# Shaping a nanobody against a polyhydroxyalkanoic acid system protein

Our target is a polyhydroxyalkanoic acid system family protein from Gammaproteobacteria, possibly just one domain of it. The site we are looking at is mostly helical, with a little strand and loop, and it mixes hydrophobic side chains with acidic and basic ones.

Here is the target: MADIQLSKSHQMTQQEARSKVDELTQQLETDLGLSTKWLDDNRLSFERSGAKGLITLQEQQVTVEVKLGFLLKAMKGTIEKELEKSLTQAFS

And here is our starting binder, a nanobody of 114 residues: DVQLQESGGGLVQAGGSLRLSCAASGSLLSMYLVGWWRQAPGKEREFVARIARGRDTALADSVKGRFTISIDSAENTLALQMNRLKPEDTAVYYCFALGRGDYWGQGTQVTVSS

Folding the sequences together gives this model.
Amino acid sequence: MADIQLSKSHQMTQQEARSKVDELTQQLETDLGLSTKWLDDNRLSFERSGAKGLITLQEQQVTVEVKLGFLLKAMKGTIEKELEKSLTQAFS
Amino acid sequence: DVQLQESGGGLVQAGGSLRLSCAASGSLLSMYLVGWWRQAPGKEREFVARIARGRDTALADSVKGRFTISIDSAENTLALQMNRLKPEDTAVYYCFALGRGDYWGQGTQVTVSS
Repeated sequence: MADIQLSKSHQMTQQEARSKVDELTQQLETDLGLSTKWLDDNRLSFERSGAKGLITLQEQQVTVEVKLGFLLKAMKGTIEKELEKSLTQAFS
Repeated sequence: DVQLQESGGGLVQAGGSLRLSCAASGSLLSMYLVGWWRQAPGKEREFVARIARGRDTALADSVKGRFTISIDSAENTLALQMNRLKPEDTAVYYCFALGRGDYWGQGTQVTVSS
């Protein structure tokens, strides 16, 4: 089960939403060293030491799920708040 | 590539105070999270305190009201002020930073005698 699960509504086309995910994850790759990979048209996986996640695009919703390693679980609340801010900024 | 070095540990009587410091080779304010964990003999490492993005602080319930965490940006050090120490606070205290990688210090021993 995911340690963090967030959703945000959007009114973008699939291509627009995908571009926003690419922008968001590119910044996170630069700042946090994430590796990212699109699994198919609608799902992007990401990972770094201590965290793995999945971004799922739907017609009017984006969902982010994150699994945290032992040490980062103690900071789950902080990580969730920062991720929610980033998601809100990327999706209106 | 970020090196962390703790100092300030030692032996102290119950009710006393200690101030731990963590020097870093890279900017602590640029880290996603910086903080302190501790590990007592025979127990799992446990969270003590952290600062997120240089501003949002949290402390474990067991230390709230007694410990304070701060960053000295001029000296680029992370501090943990520990007051009203109890024997239960006895542990190795580790500095931790989360950025492009996970960075840990080597730890400093704090021993609180009754």

Numbering runs straight along each chain, without an antibody scheme, and CDR1, CDR2 and CDR3 are the nanobody's variable loops. Every structure and binding effect here is computed, and none is measured. We compare each mutant with the best design so far, which I call the template. Our first template is the starting nanobody, which cannot be placed on the target with any confidence.

## A58->D

The A58->D mutant is predicted to bind the target more tightly than the template. With no reliable starting pose, we can't say what the alanine does, but the new aspartate in CDR2 forms a salt bridge with target K81. Pairing those opposite charges plausibly helps settle the nanobody in one orientation. This mutant becomes the template.

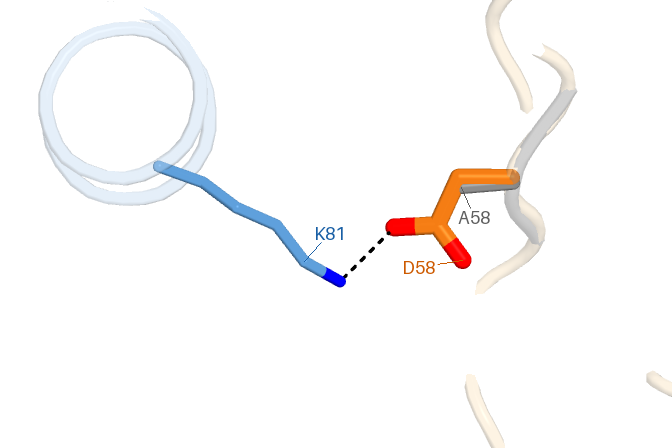
A58->D beside target K81, with the old binder laid onto the new pose, the old side chain gray, the new one orange and the target residue blue. Only one of the repeated predictions is pictured each time, with dashes for its possible hydrogen bonds; the text counts only contacts that most of the models share.

## L98->Y

If we make L98->Y, we expect the template to remain the better binder by far. In CDR3, the leucine rests against target L32, and with tyrosine there is no longer a dependable pose. My reading is that a large ring with a hydroxyl fits this hydrophobic spot poorly. We keep the leucine.

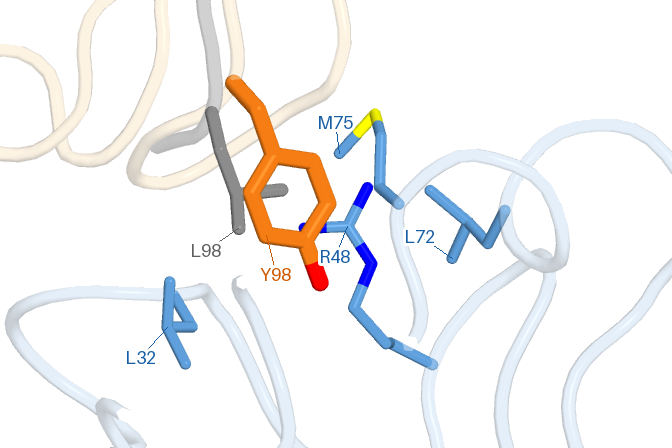
L98->Y among target L32, R48, L72 and M75.

## Y32->D

Against the target, the Y32->D mutant is predicted to perform far worse than the template. Binder Y32, in CDR1, lies against target L32 and E82, whereas the mutant finds no settled position. Aspartate gives up the ring's broad surface and may bring a negative charge near that glutamate. Either could be costly, and the tyrosine stays.

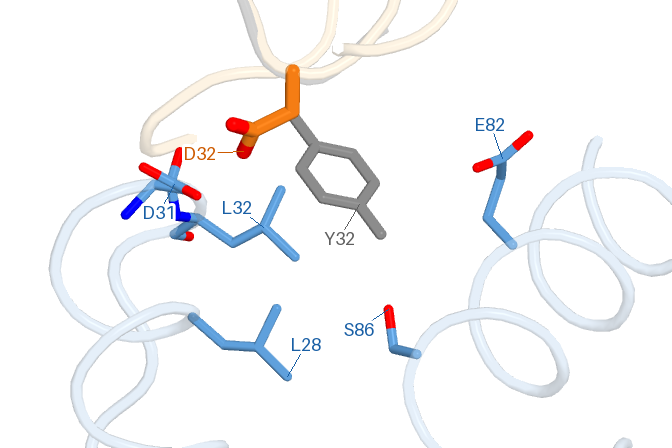
Y32->D, with the mutant laid onto the earlier design's pose, near target L28, D31, L32, E82 and S86.

## G99->Q

Give the binder G99->Q, and it is expected to bind the target less readily. This CDR3 glycine uses its backbone to hydrogen-bond with target R48. With glutamine the pose becomes uncertain, perhaps because a long side chain is hard to accommodate here. We set the change aside.

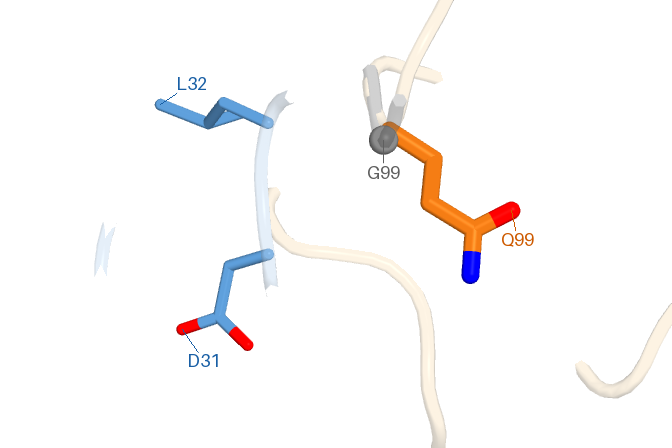
G99->Q next to target D31 and L32.

## G99->A

With G99->A, predicted binding holds about steady. Alanine makes the same backbone hydrogen bond to target R48 as glycine, so there seems to be room for a methyl group. It brings no clear benefit, though, and the template keeps glycine.

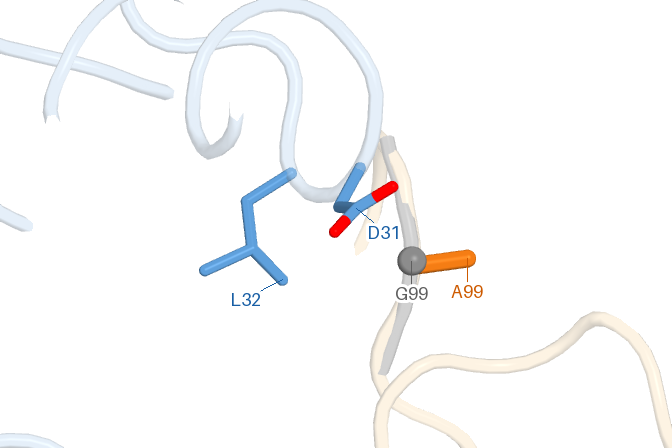
G99->A alongside target D31 and L32.

## D56->G

Now, when it comes to D56->G, modelled binding gets worse. The aspartate in CDR2 has mixed surroundings: it forms a salt bridge with target K85 but sits near the like charge of target E82. Glycine makes no lasting contact. Elsewhere, binder R53 gains a salt bridge with target D31, while binder R55 pairs with target E82 and leans on K85. Those gains apparently fail to offset the lost bridge, or perhaps a looser loop, so we retain D56.

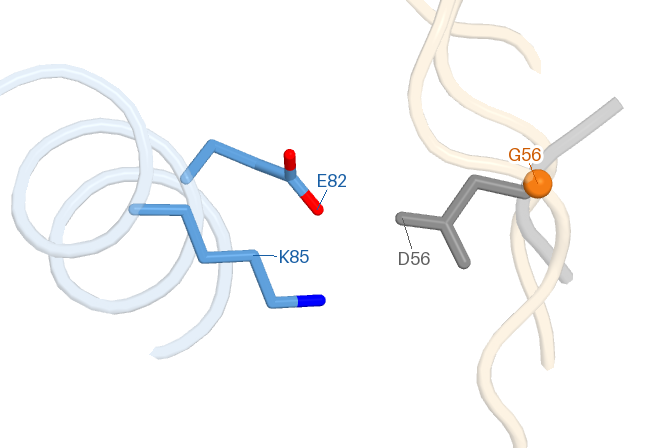
D56->G near target E82 and K85.

## R100->K

The complex with the R100->K mutant is computed to be about as tight as the template's. The CDR3 arginine hydrogen-bonds to the backbone of target E29 and T30 and rests against target L32 and G33. Lysine keeps the packing and the positive charge but drops those hydrogen bonds, which suggests they are dispensable. The template stays as it is.

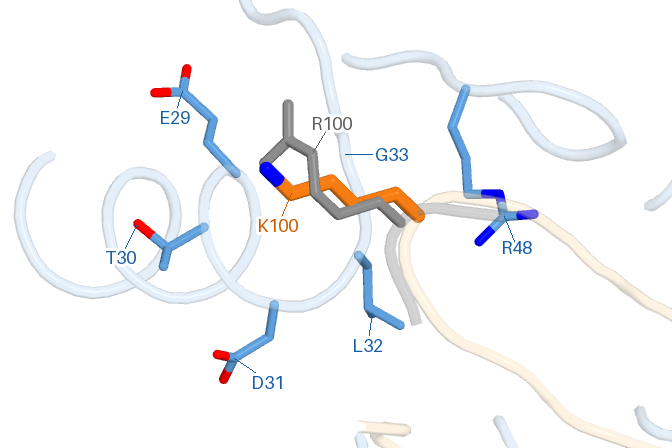
R100->K with target E29 through G33, and R48.

## L98->A

If L98->A goes ahead, the predicted advantage lies heavily with the template. Alanine removes most of the side chain that meets target L32, and the pose is no longer reliable. So both a larger and a smaller residue fare badly, and I infer that leucine's size and shape matter here. We leave it in place.

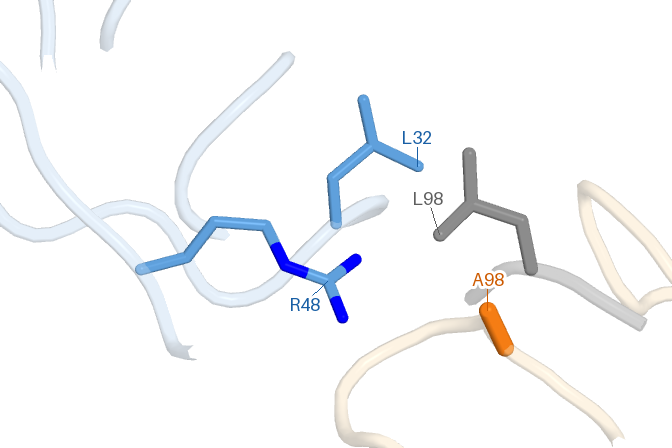
L98->A beside target L32 and R48.

## D56->W

The D56->W mutant performs worse than the template in predicted binding. Tryptophan cannot replace the aspartate's salt bridge to target K85, and no convincing pose emerges. Since tiny glycine and bulky tryptophan both fall short, the missing negative charge is the simplest shared explanation. The aspartate remains.

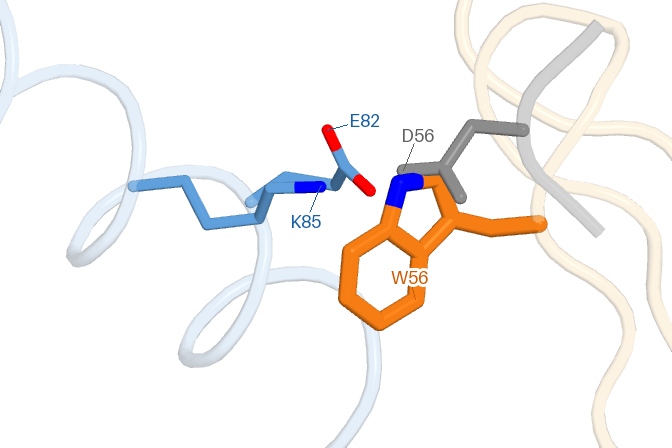
D56->W next to target E82 and K85.

## D102->I

Carrying D102->I, the binder is expected to bind the target more readily. The CDR3 aspartate forms a salt bridge with target R48 and touches target L72. Isoleucine gives up that bridge and nestles against both L71 and L72 of the target.

New hydrogen bonds appear as well: from binder R50 to target T78, from the backbone of binder R100 to target R48, and from binder W104 to the backbone of target L71. A branched hydrophobic side chain seems to suit these leucines, and may help its neighbours settle. This is our new template.

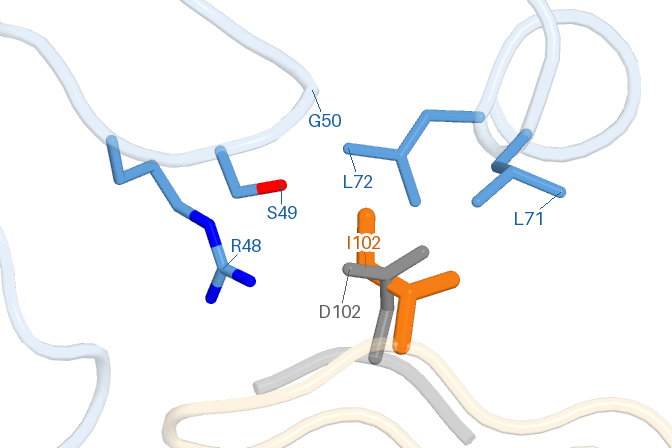
D102->I among target R48, S49, G50, L71 and L72.

## G99->Q on the I102 template

With G99->Q on this template, computed binding weakens sharply. Glutamine preserves the glycine's backbone hydrogen bond to target R48, and binder A52 even gains a contact with target E82. The contacts don't explain the loss, although its direction agrees with the earlier glutamine mutant. Glycine stays.

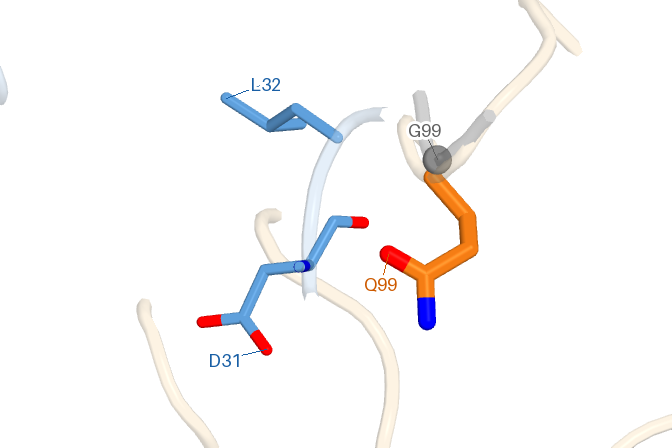
G99->Q on the I102 template, near target D31 and L32.

## M31->L

As for M31->L, predicted binding to the target gets worse. Neither methionine nor leucine at this CDR1 position keeps up any contact with the target, so the interface offers no direct explanation. An effect on the loop's shape is possible, but that is a guess. We keep methionine.

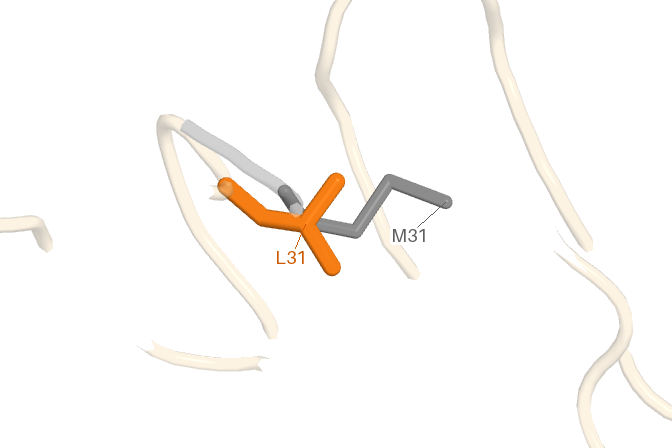
M31->L, with no target residue close enough to be drawn.

## G99->L

The G99->L mutant is modelled as binding less tightly than the template. The backbone hydrogen bond to target R48 survives, while binder R53 now sits near target K85, positive beside positive. That repulsion might contribute, as might the difficulty of fitting leucine where glycine was. We don't carry it forward.

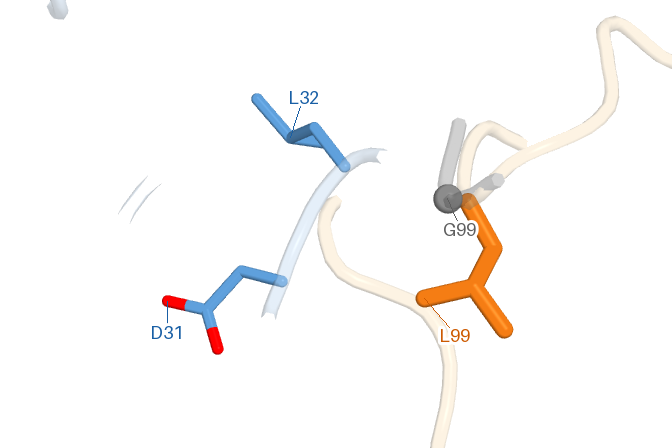
G99->L beside target D31 and L32.

## A52->L

If we make A52->L, the template is expected to be outperformed as a binder. This CDR2 position only grazes target E82, whether it holds alanine or leucine, and binder R50 actually loses its hydrogen bond and packing with target T78. So the contacts don't account for the gain. Leucine may support the nanobody's own loop, though we can't establish that here. The mutant becomes the template.

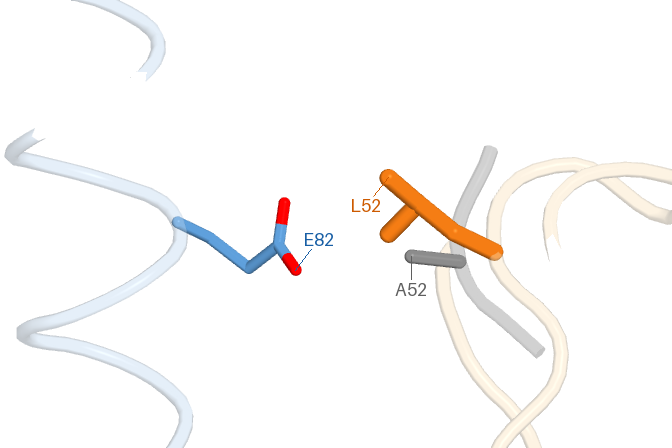
A52->L near target E82.

## R100->D

Against the target, the R100->D mutant is predicted to do worse than the template. Aspartate keeps the backbone hydrogen bond to target R48 but loses the arginine's bonds to the backbone of target E29 and T30. Remember that lysine loses those too, at no clear cost. The likelier problem is therefore the negative charge, close to acidic E29 and D31 on the target. We hold on to arginine.

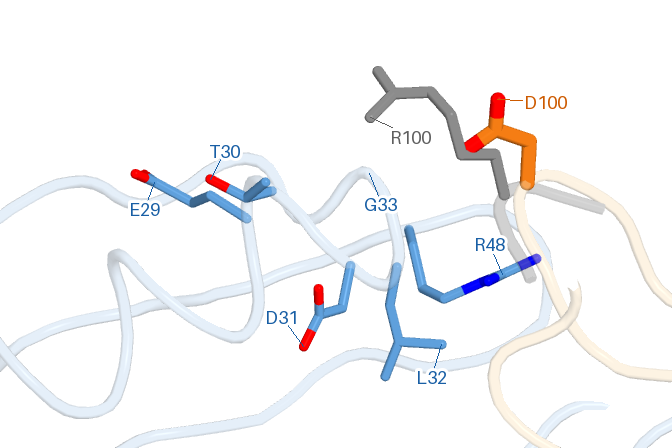
R100->D alongside target E29 through G33, and R48.

## I102->D

Put the aspartate back with I102->D, and the binder is expected to bind far less readily. The salt bridge to target R48 returns and contact with target L72 remains, but packing against target L71 goes, as does the backbone bond from binder R100 to target R48. Here a salt bridge appears to be worth less than the hydrophobic fit and the contacts that accompany it. Isoleucine stays.

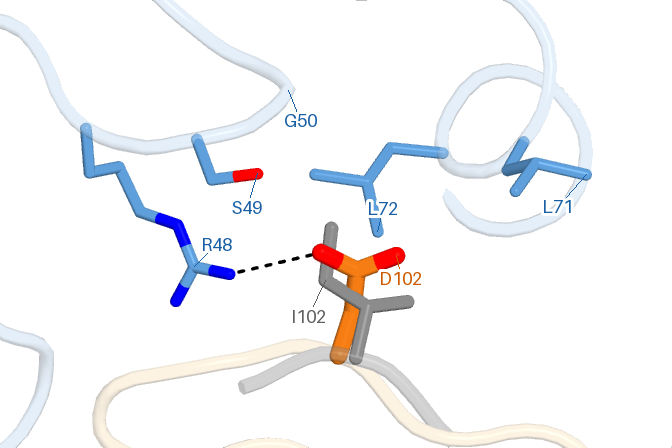
I102->D with target R48, S49, G50, L71 and L72.

## L52->S

With L52->S, predicted binding weakens greatly. Where leucine only brushes target E82, serine hydrogen-bonds to it, and binder R50 regains its packing against target T78. Once again, the contacts don't explain the result. The order of leucine, then alanine, then serine does suggest that this position favors hydrophobic character, and we keep leucine.

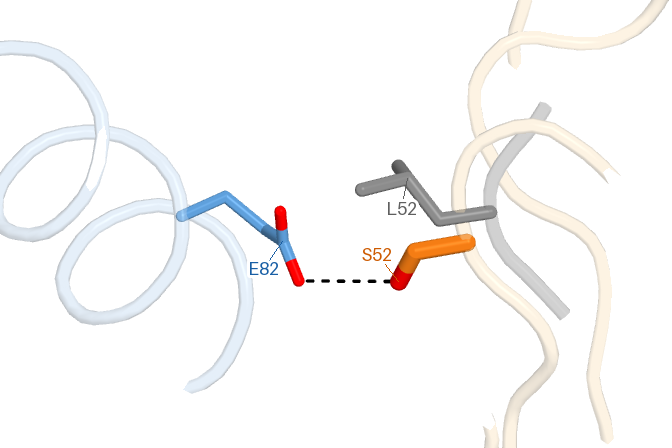
L52->S beside target E82.

## G99->N

Turning to G99->N, computed binding stays roughly where it was. Asparagine retains the backbone hydrogen bond to target R48, and binder R100 picks up contact with target L32. Asparagine is close to leucine in size, so bulk alone can't explain this position, and shape and polarity probably matter too. The template keeps glycine.

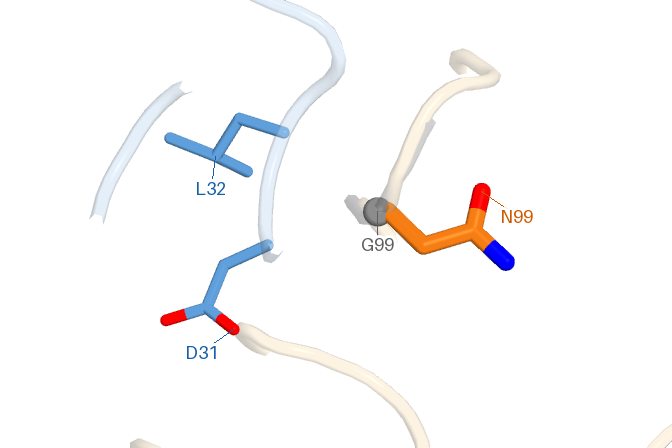
G99->N next to target D31 and L32.

## R100->K on the L52 and I102 template

The R100->K mutant is predicted to bind about as tightly as this template. Lysine loses the hydrogen bonds to the backbone of target E29 and T30, while the bond from its own backbone to target R48 persists. That again points to charge mattering more than arginine's particular bonds. We leave the template unchanged.

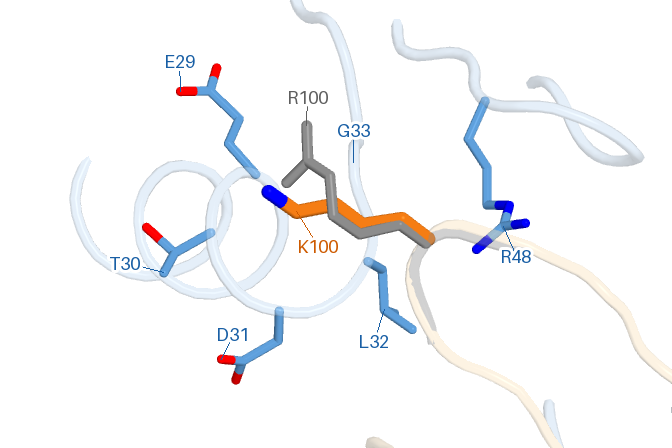
R100->K on the L52 and I102 template, near target E29 through G33, and R48.

## A52->L/A58->D/D102->I

Our best design overall carries A52->L/A58->D/D102->I. It is predicted to bind far better than the starting nanobody, and its interface is modelled with confidence.

Here is its sequence: DVQLQESGGGLVQAGGSLRLSCAASGSLLSMYLVGWWRQAPGKEREFVARILRGRDTDLADSVKGRFTISIDSAENTLALQMNRLKPEDTAVYYCFALGRGIYWGQGTQVTVSS

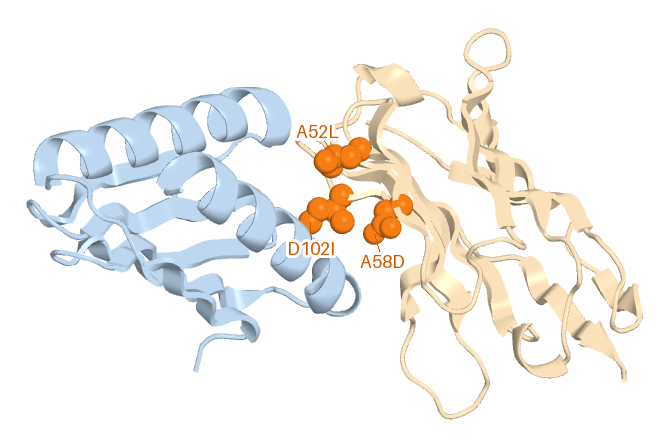
The whole final complex, with the target pale blue, the binder pale orange and the side chains changed by A52->L/A58->D/D102->I as orange spheres.

So what does this target want from a binder? First, the predictions favor well-fitted hydrophobic contact. Binder Y32 and L98 cover target L32, and binder I102 meets target L71 and L72. Binder L33, W37 and F96 gather on target M75, with framework R45 and W104 against target A74, although no mutant tests those residues.

Second, they favor complementary charges around that contact: acidic binder D56 and D58 facing target K85 and K81, and either arginine or lysine at binder position 100. In the final model, binder R50 and R53 also pair with target E82 and D31, and the backbone at binder positions 99 and 100 holds target R48. Glycine, alanine and asparagine all serve at 99. Leucine is preferred at binder position 52 and methionine at 31, for reasons the contacts leave open.

Finally, the predictions argue against tyrosine or alanine at binder position 98, glutamine or leucine at 99, serine at 52 and losing the acid at 56. They also disfavor aspartate at binder positions 32, 100 and 102, even though at 102 it makes a salt bridge.